# A minibinder against a Nocardia SRPBCC family protein

The target was an SRPBCC family protein from an unclassified Nocardia, possibly a single domain of it.

Target sequence: MGSIKKEIVVEAPVDDVWAIIRDFGQGPIRMAPGYVTECRLDDPGVRVATFVNGTVLRERLIALDEAEHRFVYSIVGDSVAPVHNNASMQVFPHDNGSRFVWIHDVLPDELAVAFGVGMDEGLRVFKETVEGAVTAKS

Starting binder, 94 residues: SEEAREIDRLLREVAENAKSPLIRKAARTAKANKFPVPRDYKEYFEKLVEQLDDPAQRESALAAIFVLLFSLRDGGGEDARYIAAVLDELERRS

Predicted complex (target, then binder):
């Protein structure tokens, strides 16, 4: 079974980071502007995100836990065809900022490293975006 | 573009005809997938190619390499040249 976990420290309050993640319809654009170019809802539980290279990810909402700051989704199409995918994003306090944890569990196992590469770029853009917004407010 | 069609043909040929069974498997698995591509993708390829030397990481690194190659196949001339160079390197190692 393939599993990949990435985490970053973000110099922003937990509530600011969570406000982006919890926004199912616009979260991907807010997380990674310029990397994600479009996101729309097909229905309340399915979002469709388009990336700058033309990749389209169809994602089903599995859980949104406000108390735990935990969001769970699954990639169900269109540009990728894993046999199984479950993903979670969770926000924790960390000093004066946040620790953001992103996990993908996938089959077949060999796709896990490829998911990790895309996650790294998403995380790089996310950190820059969120920290840039905090700096502009201060 | 003519370059994109050429690269697509090379990638499909590798999936069907590469000498290495591991390379064929990686290419066939990747063929069905188009992943988001990092802007600085060359750095990721360099790291993945290094992982080929570790038997524990080799299969997963090959899979990720081919997923990224297939995800870049619609790119411009520099991407196409880079894809060709990576494929040549993989063949030399096989």
């Amino acid at each position: 079974m393939g599993s990949i976990k990435k985490e970053i420290v973000v110099e922003a309050p937990v509530d600011d980071v969570w406000a982006i993640i919890r926004d199912f319809g616009q979260g991907p654009i807010r997380m990674a502007p310029g990397y994600v170019t479009e996101c729309r809802l097909d229905d309340p539980g399915v979002r469709v995100a388009t990336f700058v290279n033309g990749t389209v990810l169809r994602e089903r909402l599995i859980a949104l836990d406000e108390a735990e700051h935990r969001f769970v989704y699954s990639i169900v199409g269109d540009s990728v065809a894993p046999v199984h995918n479950n993903a979670s994003m969770q926000v924790f306090p960390h000093d004066n900022g946040s620790r953001f944890v992103w996990i993908h569990d996938v089959l077949p196992d060999e796709l896990a490293v490829a998911f990790g590469v895309g996650m790294d770029e998403g995380l790089r853009v996310f950190k820059e975006t969120v920290e840039g917004a905090v700096t502009a407010k201060s | 573009s003519e370059e994109a069609r050429e690269i697509d043909r090379l990638l499909r040929e590798v999936a069907e005809n590469a000498k290495s069974p591991l390379i064929r498997k990686a290419a066939r698995t990747a063929k069905a997938n188009k992943f988001p591509v990092p802007r600085d993708y060359k750095e990721y390829f360099e790291k993945l190619v290094e992982q080929l030397d570790d038997p524990a990481q080799r299969e997963s690194a090959l899979a990720a390499i081919f997923v990224l190659l297939f995800s870049l196949r619609d790119g411009g001339g520099e991407d196409a040249r880079y894809i060709a160079a990576v494929l040549d390197e993989l063949e030399r190692r096989s």

Every structure and outcome here was computed, and none comes with experimental confirmation.

## The binder's loop and helix 4

Our first trial set F35Y against the starting design, and predicted binding was about equivalent. The binder's Phe35 sat in a loop, its ring resting on the target's Val80, Leu111, Ala114 and Phe115, and its backbone hydrogen bonding to target Asn53 and Thr55. Tyrosine kept all of that except Ala114, so the extra hydroxyl seemed tolerable but unrewarded. Phenylalanine stayed.

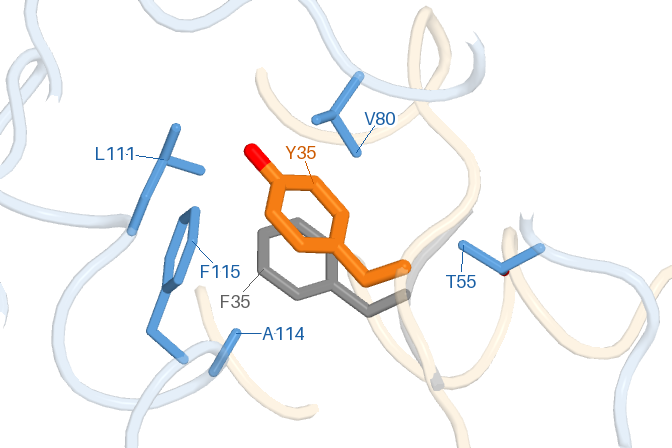
F35Y near target Thr55, Val80, Leu111, Ala114 and Phe115, with the old side chain gray, the new one orange and target residues blue. Only one of the repeated predictions is pictured each time, with dashes for its possible hydrogen bonds; the text counts only contacts that most of the models share.

Next we modeled E59R, and it appeared to enhance binding. The binder's Glu59, on helix 4, had made no lasting contact. Arginine formed salt bridges with the target's Asp109 and Glu110, presumably because a positive charge suited this acidic patch. The binder's Lys25 also paired with target Glu110, and its Ser60 settled against target Val113. This became the best design so far.

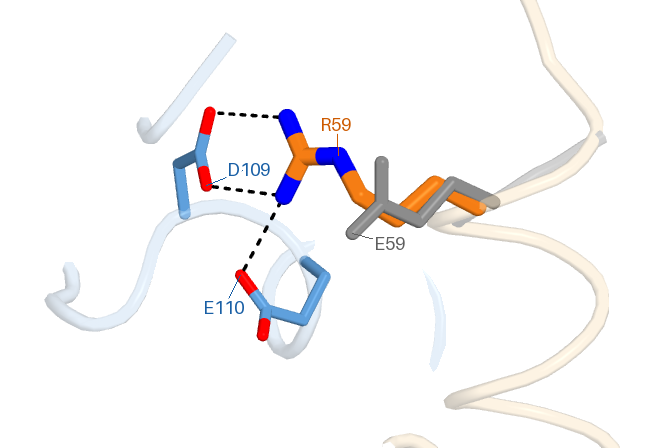
E59R with target Asp109 and Glu110.

Following N33S/V37T, the binder was predicted to bind far more weakly. In its loop, Asn33 had hydrogen bonded to the backbone of target Ala81, while Val37 only grazed target Tyr35 and Asn53. The variant could not be placed reliably on the target. Serine may have been too short for that bond, but we could not separate the edits, and neither was kept.

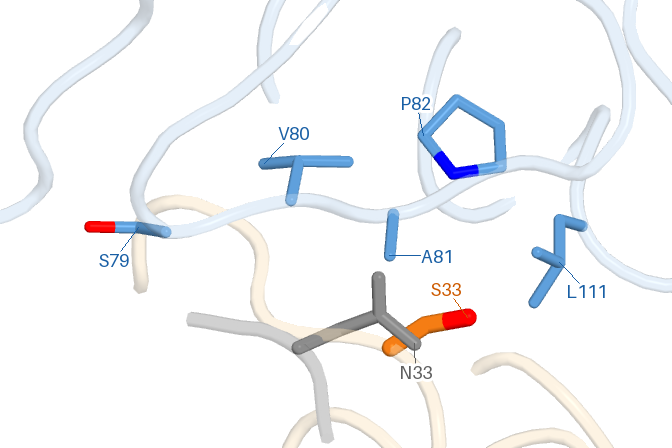
N33S beside target Ser79, Val80 and Ala81.

P36M/Y44V/R59Y/A63R sharply weakened predicted binding. The binder's loop residue Pro36 had rested on target Tyr35, Phe51 and Thr55, and its Tyr44, on helix 3, on target Val117 and Asp120. On helix 4, Arg59 had supplied the salt bridges and Ala63 had lain against target Glu110. No trustworthy complex emerged. Lost loop rigidity, lost charge pairing or crowding could each have contributed, and we dropped the set.

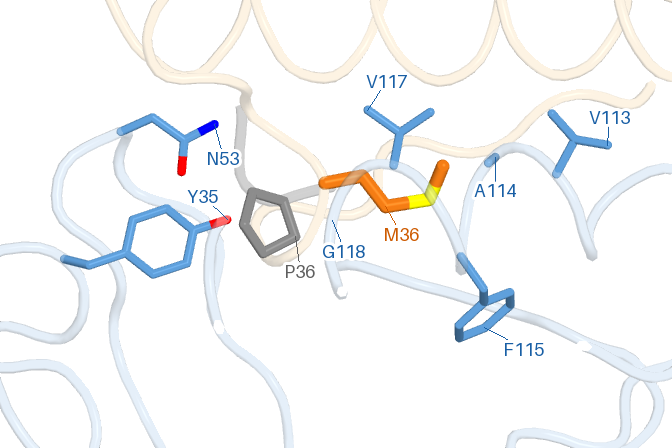
P36M laid onto the earlier design's pose, near target Tyr35, Asn53 and Phe115.

## Helix 3 and its neighbors

Compared with the best design so far, Y44T/L52A came out stronger in the prediction. Both positions lay on the binder's helix 3. Threonine kept the old tyrosine's contact with target Val117 but gave up its packing and hydrogen bond with target Asp120. Position 52 made no steady contact either way. The binder's Lys25 and Ser60 lost their recent contacts, and its Arg39 no longer sat close to the like-charged target Arg124. Less repulsion might have helped, but the contacts offered no clear explanation. Both edits were carried forward.

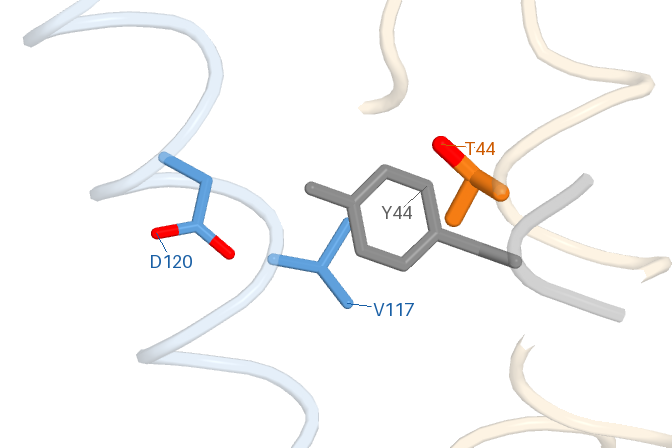
Y44T with target Val117 and Asp120.

We then modeled T29N, which appeared to leave binding unaffected. The binder's Thr29, on helix 2, had no stable partner on the target, and asparagine merely brushed target Glu110. So light a touch was probably worth little, and threonine remained.

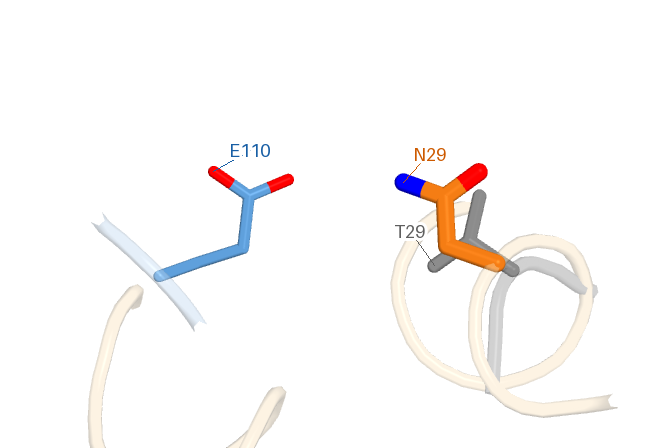
T29N near target Glu110.

With A64K, the binder was expected to bind much more weakly. Its Ala64, on helix 4, had nestled against the target's Val113 and Ala114. Lysine lay on Val113 and Val117 instead. The likely trouble was a long, charged side chain on a close-fitting hydrophobic surface, with no acidic partner to offset its burial. We kept alanine.

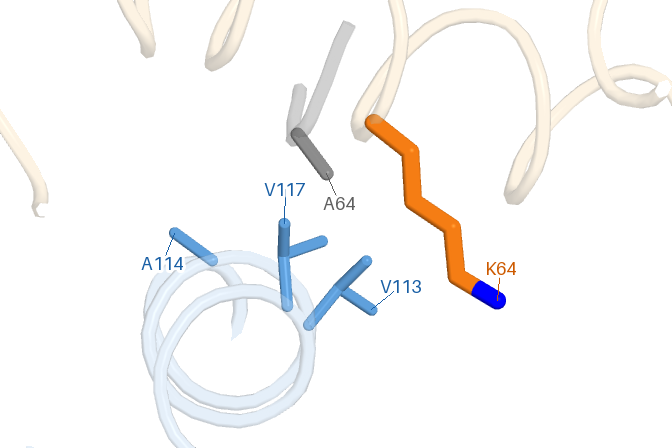
A64K with target Val113, Ala114 and Val117.

A32G/K34Q/L48F/L68V greatly reduced predicted binding. In the binder's loop, Gly32 only skimmed the target around Ser79, much as alanine had. Gln34 preserved the backbone bonds to target Thr55 and Ser79 but lost lysine's hydrogen bond to the backbone of target Asn53. On helix 3, Phe48 packed against target Val113 and Val117, which leucine had hardly reached, and on helix 4, Val68 still met Val117. The binder's Phe35 lost target Leu111, while its Val67 gained target Ala114. A loosened loop was one possible cause, though no edit was isolated. All were discarded.

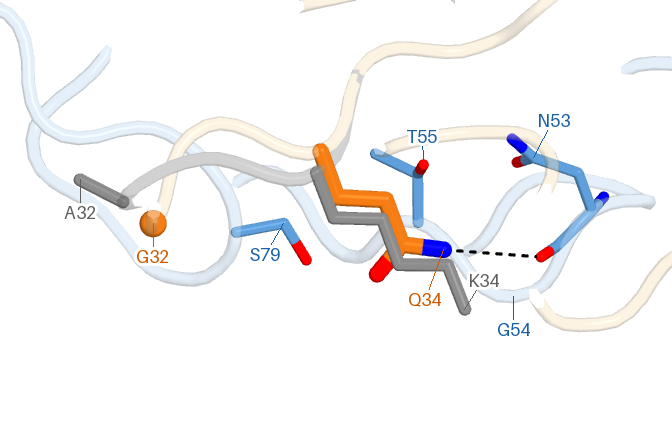
K34Q and A32G near target Asn53, Thr55 and Ser79.

## The target helix at Glu110 and the adjoining loop

For A26M/Q57E/S60G/A63S against the best design so far, the prediction was stronger binding. On the binder's helix 4, Ser63 retained alanine's packing on target Glu110 and added a hydrogen bond to that residue's backbone. Gly60 lightly touched target Glu110 and Val113, where serine had grazed only Val113, and position 57 stayed out of contact. On helix 2, Met26 just reached Glu110, which alanine had not. The binder's Arg59 also packed on Glu110, although its Arg39 returned to the vicinity of target Arg124. Small side chains may have let the helices fit snugly, but the credit belonged to the group, and we kept it whole.

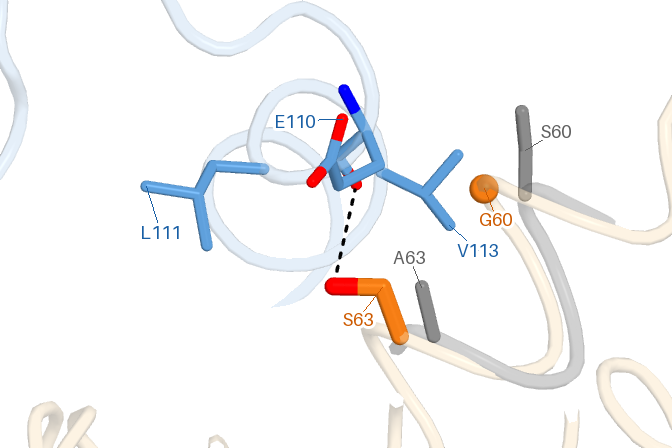
A63S and S60G with target Glu110, Leu111 and Val113.

Modeling M26F/F35P showed little apparent change in binding. On the binder's helix 2, phenylalanine turned methionine's glancing touch on target Glu110 into real packing. In the loop, Pro35 held on to target Thr55, Val80 and Phe115 but lost Leu111, Ala114 and the bond to Asn53, as expected of a small residue with no backbone NH. The binder's Lys34 also let go of Asn53, while its Asn33, Pro36 and Val37 picked up target Leu111, Leu57 and Asn53, respectively. Gains and losses may have canceled. Neither edit was adopted.

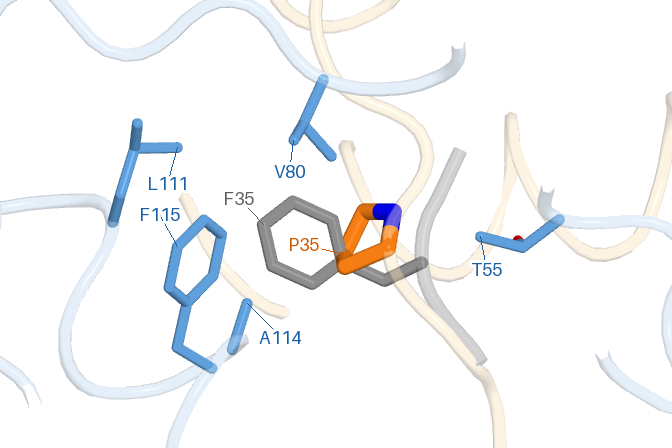
F35P with target Thr55, Val80, Leu111, Ala114 and Phe115.

After G60A/S63A, the binder was predicted to hold the target more weakly. On its helix 4, Ala63 still lay against target Glu110 but had no hydroxyl for the backbone bond. Ala60 grazed only target Val113, and contact with target Ala114 passed from the binder's Ala64 to its Val67. This was consistent with a useful serine bond, although the added methyl at 60 could also have mattered. Glycine and serine stayed.

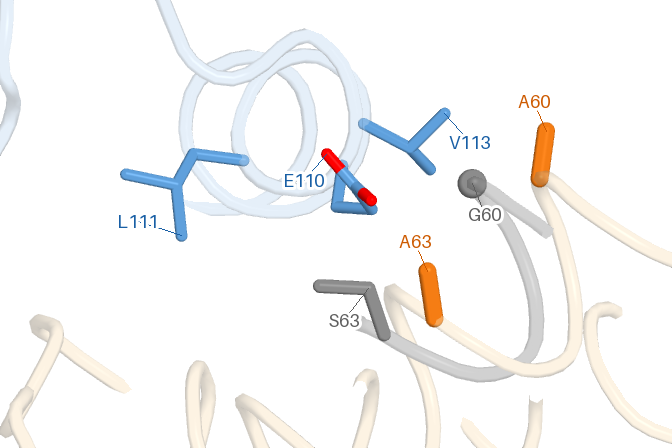
S63A and G60A with target Glu110, Leu111 and Val113.

T29N/F45I/G75S improved predicted binding. This time the binder's Asn29 hydrogen bonded to target Glu110, which threonine had not reached. Position 45, on helix 3, and position 75, in a loop, had no steady target contact before or after. The binder's Met26 now packed on target Glu110, and its Val67 on target Ala114. Since T29N alone had been neutral in an earlier background, its new bond may have depended on the surrounding edits. This became the best design so far.

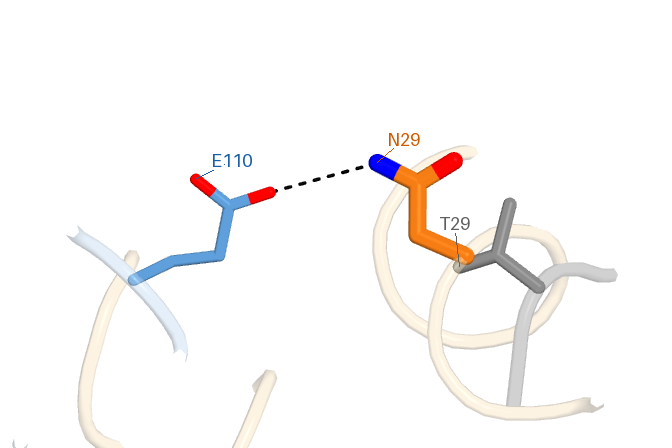
T29N with target Glu110.

## Along the target helix, from Glu121 to Glu110

P38Y, measured against the best design so far by prediction alone, was weaker. The binder's loop residue Pro38 had rested on target Val117 and Glu121. Tyrosine kept Glu121 but left Val117 for target Tyr35 and Val52. The binder's Arg39 moved away from target Arg124, yet that was no rescue. Proline's compact fit or its restraint of the backbone probably mattered, and we retained it.

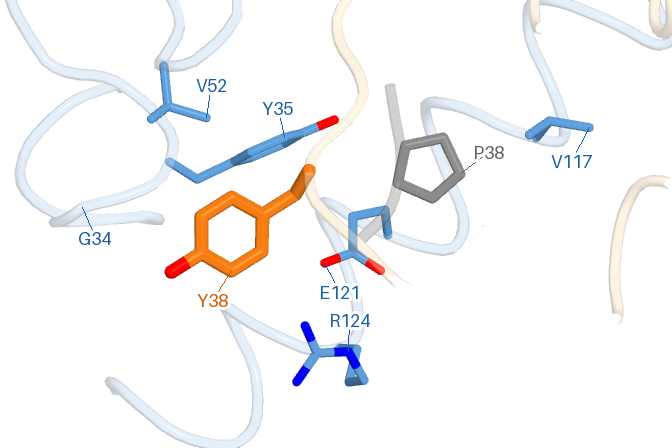
P38Y with target Tyr35, Val52, Val117 and Glu121.

Then we modeled S63D, and it appeared to impair binding. Aspartate on the binder's helix 4 still touched target Glu110, but the bond to its backbone disappeared, as did the packing of the binder's Met26. Aspartate normally cannot donate a hydrogen bond, and it brought negative charge to an acidic patch. Either could explain the result, and serine stayed.

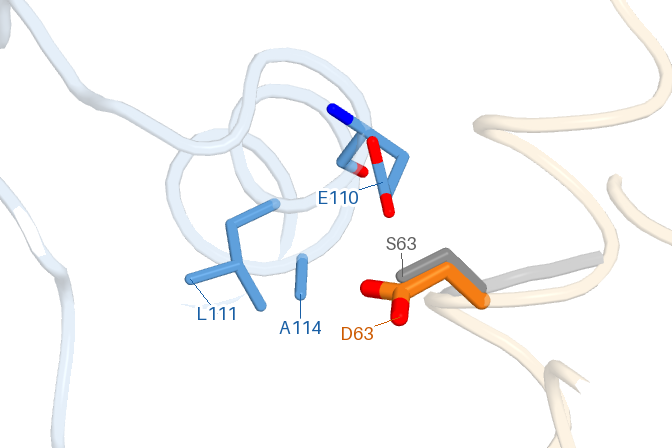
S63D with target Glu110, Leu111 and Ala114.

Following L68H, the binder was expected to bind about as strongly as before. Its Leu68, on helix 4, had leaned on target Val117. Histidine did so too and reached target Ala114, while the binder's Val67 lost that same contact. The exchange looked roughly even, and leucine remained.

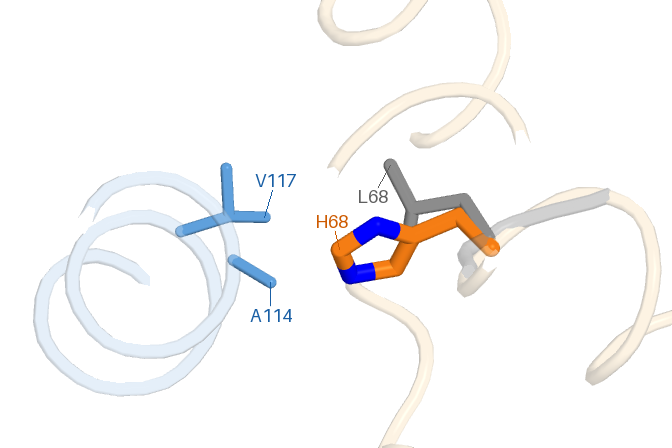
L68H with target Ala114 and Val117.

## The binder's loop from Asn33 to Arg39

N33D/P38K weakened predicted binding drastically. The variant had no dependable placement, so we could reason only from the old contacts. Aspartate lacked the amide donor with which the binder's Asn33 had probably bonded to the backbone of target Ala81. Lysine removed the rigid ring that had rested on target Val117 and Glu121. Either edit might have unseated the loop, and both were dropped.

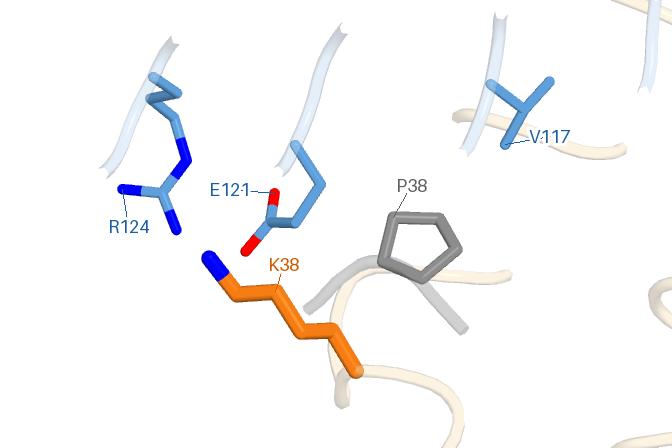
P38K laid onto the earlier design's pose, near target Val117, Glu121 and Arg124.

Against the best design so far, K34T/P36F/A64R/S71Q was computed to be far weaker. The binder's Lys34 had bonded to target Asn53, Thr55 and Ser79, and its Pro36 had fitted against target Tyr35, Phe51 and Thr55. On helix 4, Ala64 had met target Val113 and Ala114, while Ser71 scarcely reached target Asn53. The variant's position was too uncertain to give new contacts. Arginine at 64 recalled the costly lysine there, but the loop edits were also suspects. We kept none.

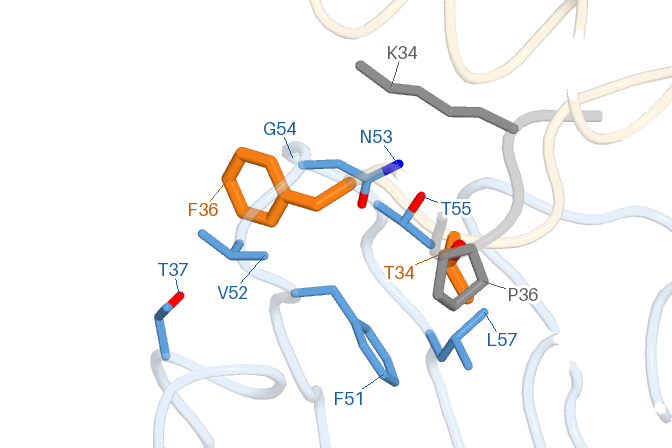
P36F and K34T laid onto the earlier design's pose, near target Phe51, Asn53 and Thr55.

We also modeled F35Y/R39Y, which appeared to reduce binding. The binder's Tyr35 kept phenylalanine's contacts and added target Gly118. Its Tyr39 replaced the arginine near target Arg124, packed on the target's own Tyr35 and made a backbone hydrogen bond to target Glu121. These seemingly favorable contacts did not explain the decline. F35Y alone had been neutral earlier, which pointed tentatively to R39Y or the combination. Neither was retained.

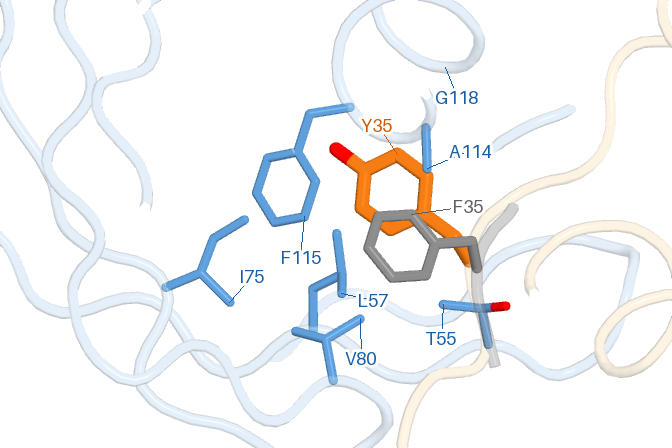
F35Y with target Val80, Ala114, Phe115 and Gly118.

## The interface as a whole

The best design overall carried A26M/T29N/Y44T/F45I/L52A/Q57E/E59R/S60G/A63S/G75S. It was predicted to bind far better than the start, with a confidently modeled interface.

Final binder: SEEAREIDRLLREVAENAKSPLIRKMARNAKANKFPVPRDYKETIEKLVEQADDPAERRGALSAIFVLLFSLRDSGGEDARYIAAVLDELERRS

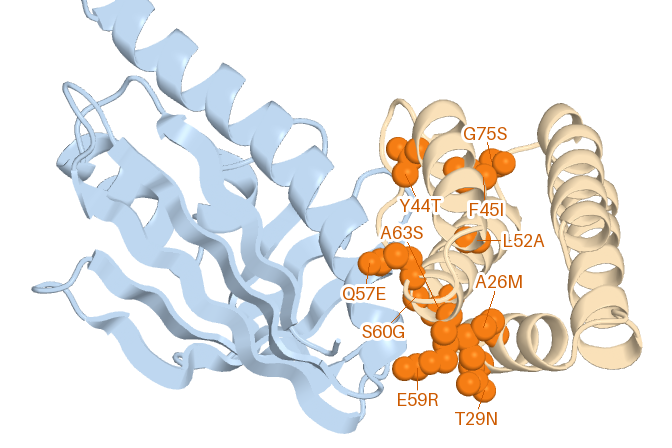
The whole final complex, with the target pale blue, the binder pale orange and side chains that differ from the start as orange spheres.

So what did this target want? The predictions favored preserving the binder's loop: Asn33 and Lys34 bonding to the target's backbone, Pro36 on target Tyr35, Phe51 and Thr55, and Pro38 on target Val117 and Glu121. Every variant that altered those positions fared worse, though only position 38 was changed alone. Position 35 covered target Val80 and Phe115 and was more forgiving, accepting tyrosine and, alongside another edit, proline.

At the target's Asp109 and Glu110, the predictions favored a positive Arg59 and a small hydrogen bond donor, Ser63, with Gly60, Met26 and Asn29 supported only as parts of groups. Along the target's Val113, Ala114 and Val117, they favored a small Ala64, flanked by Val67, Thr44 and either leucine or histidine at 68. They argued against acidic side chains at binder positions 59 and 63, long charged ones at 64, and giving up the loop's prolines for bulkier residues.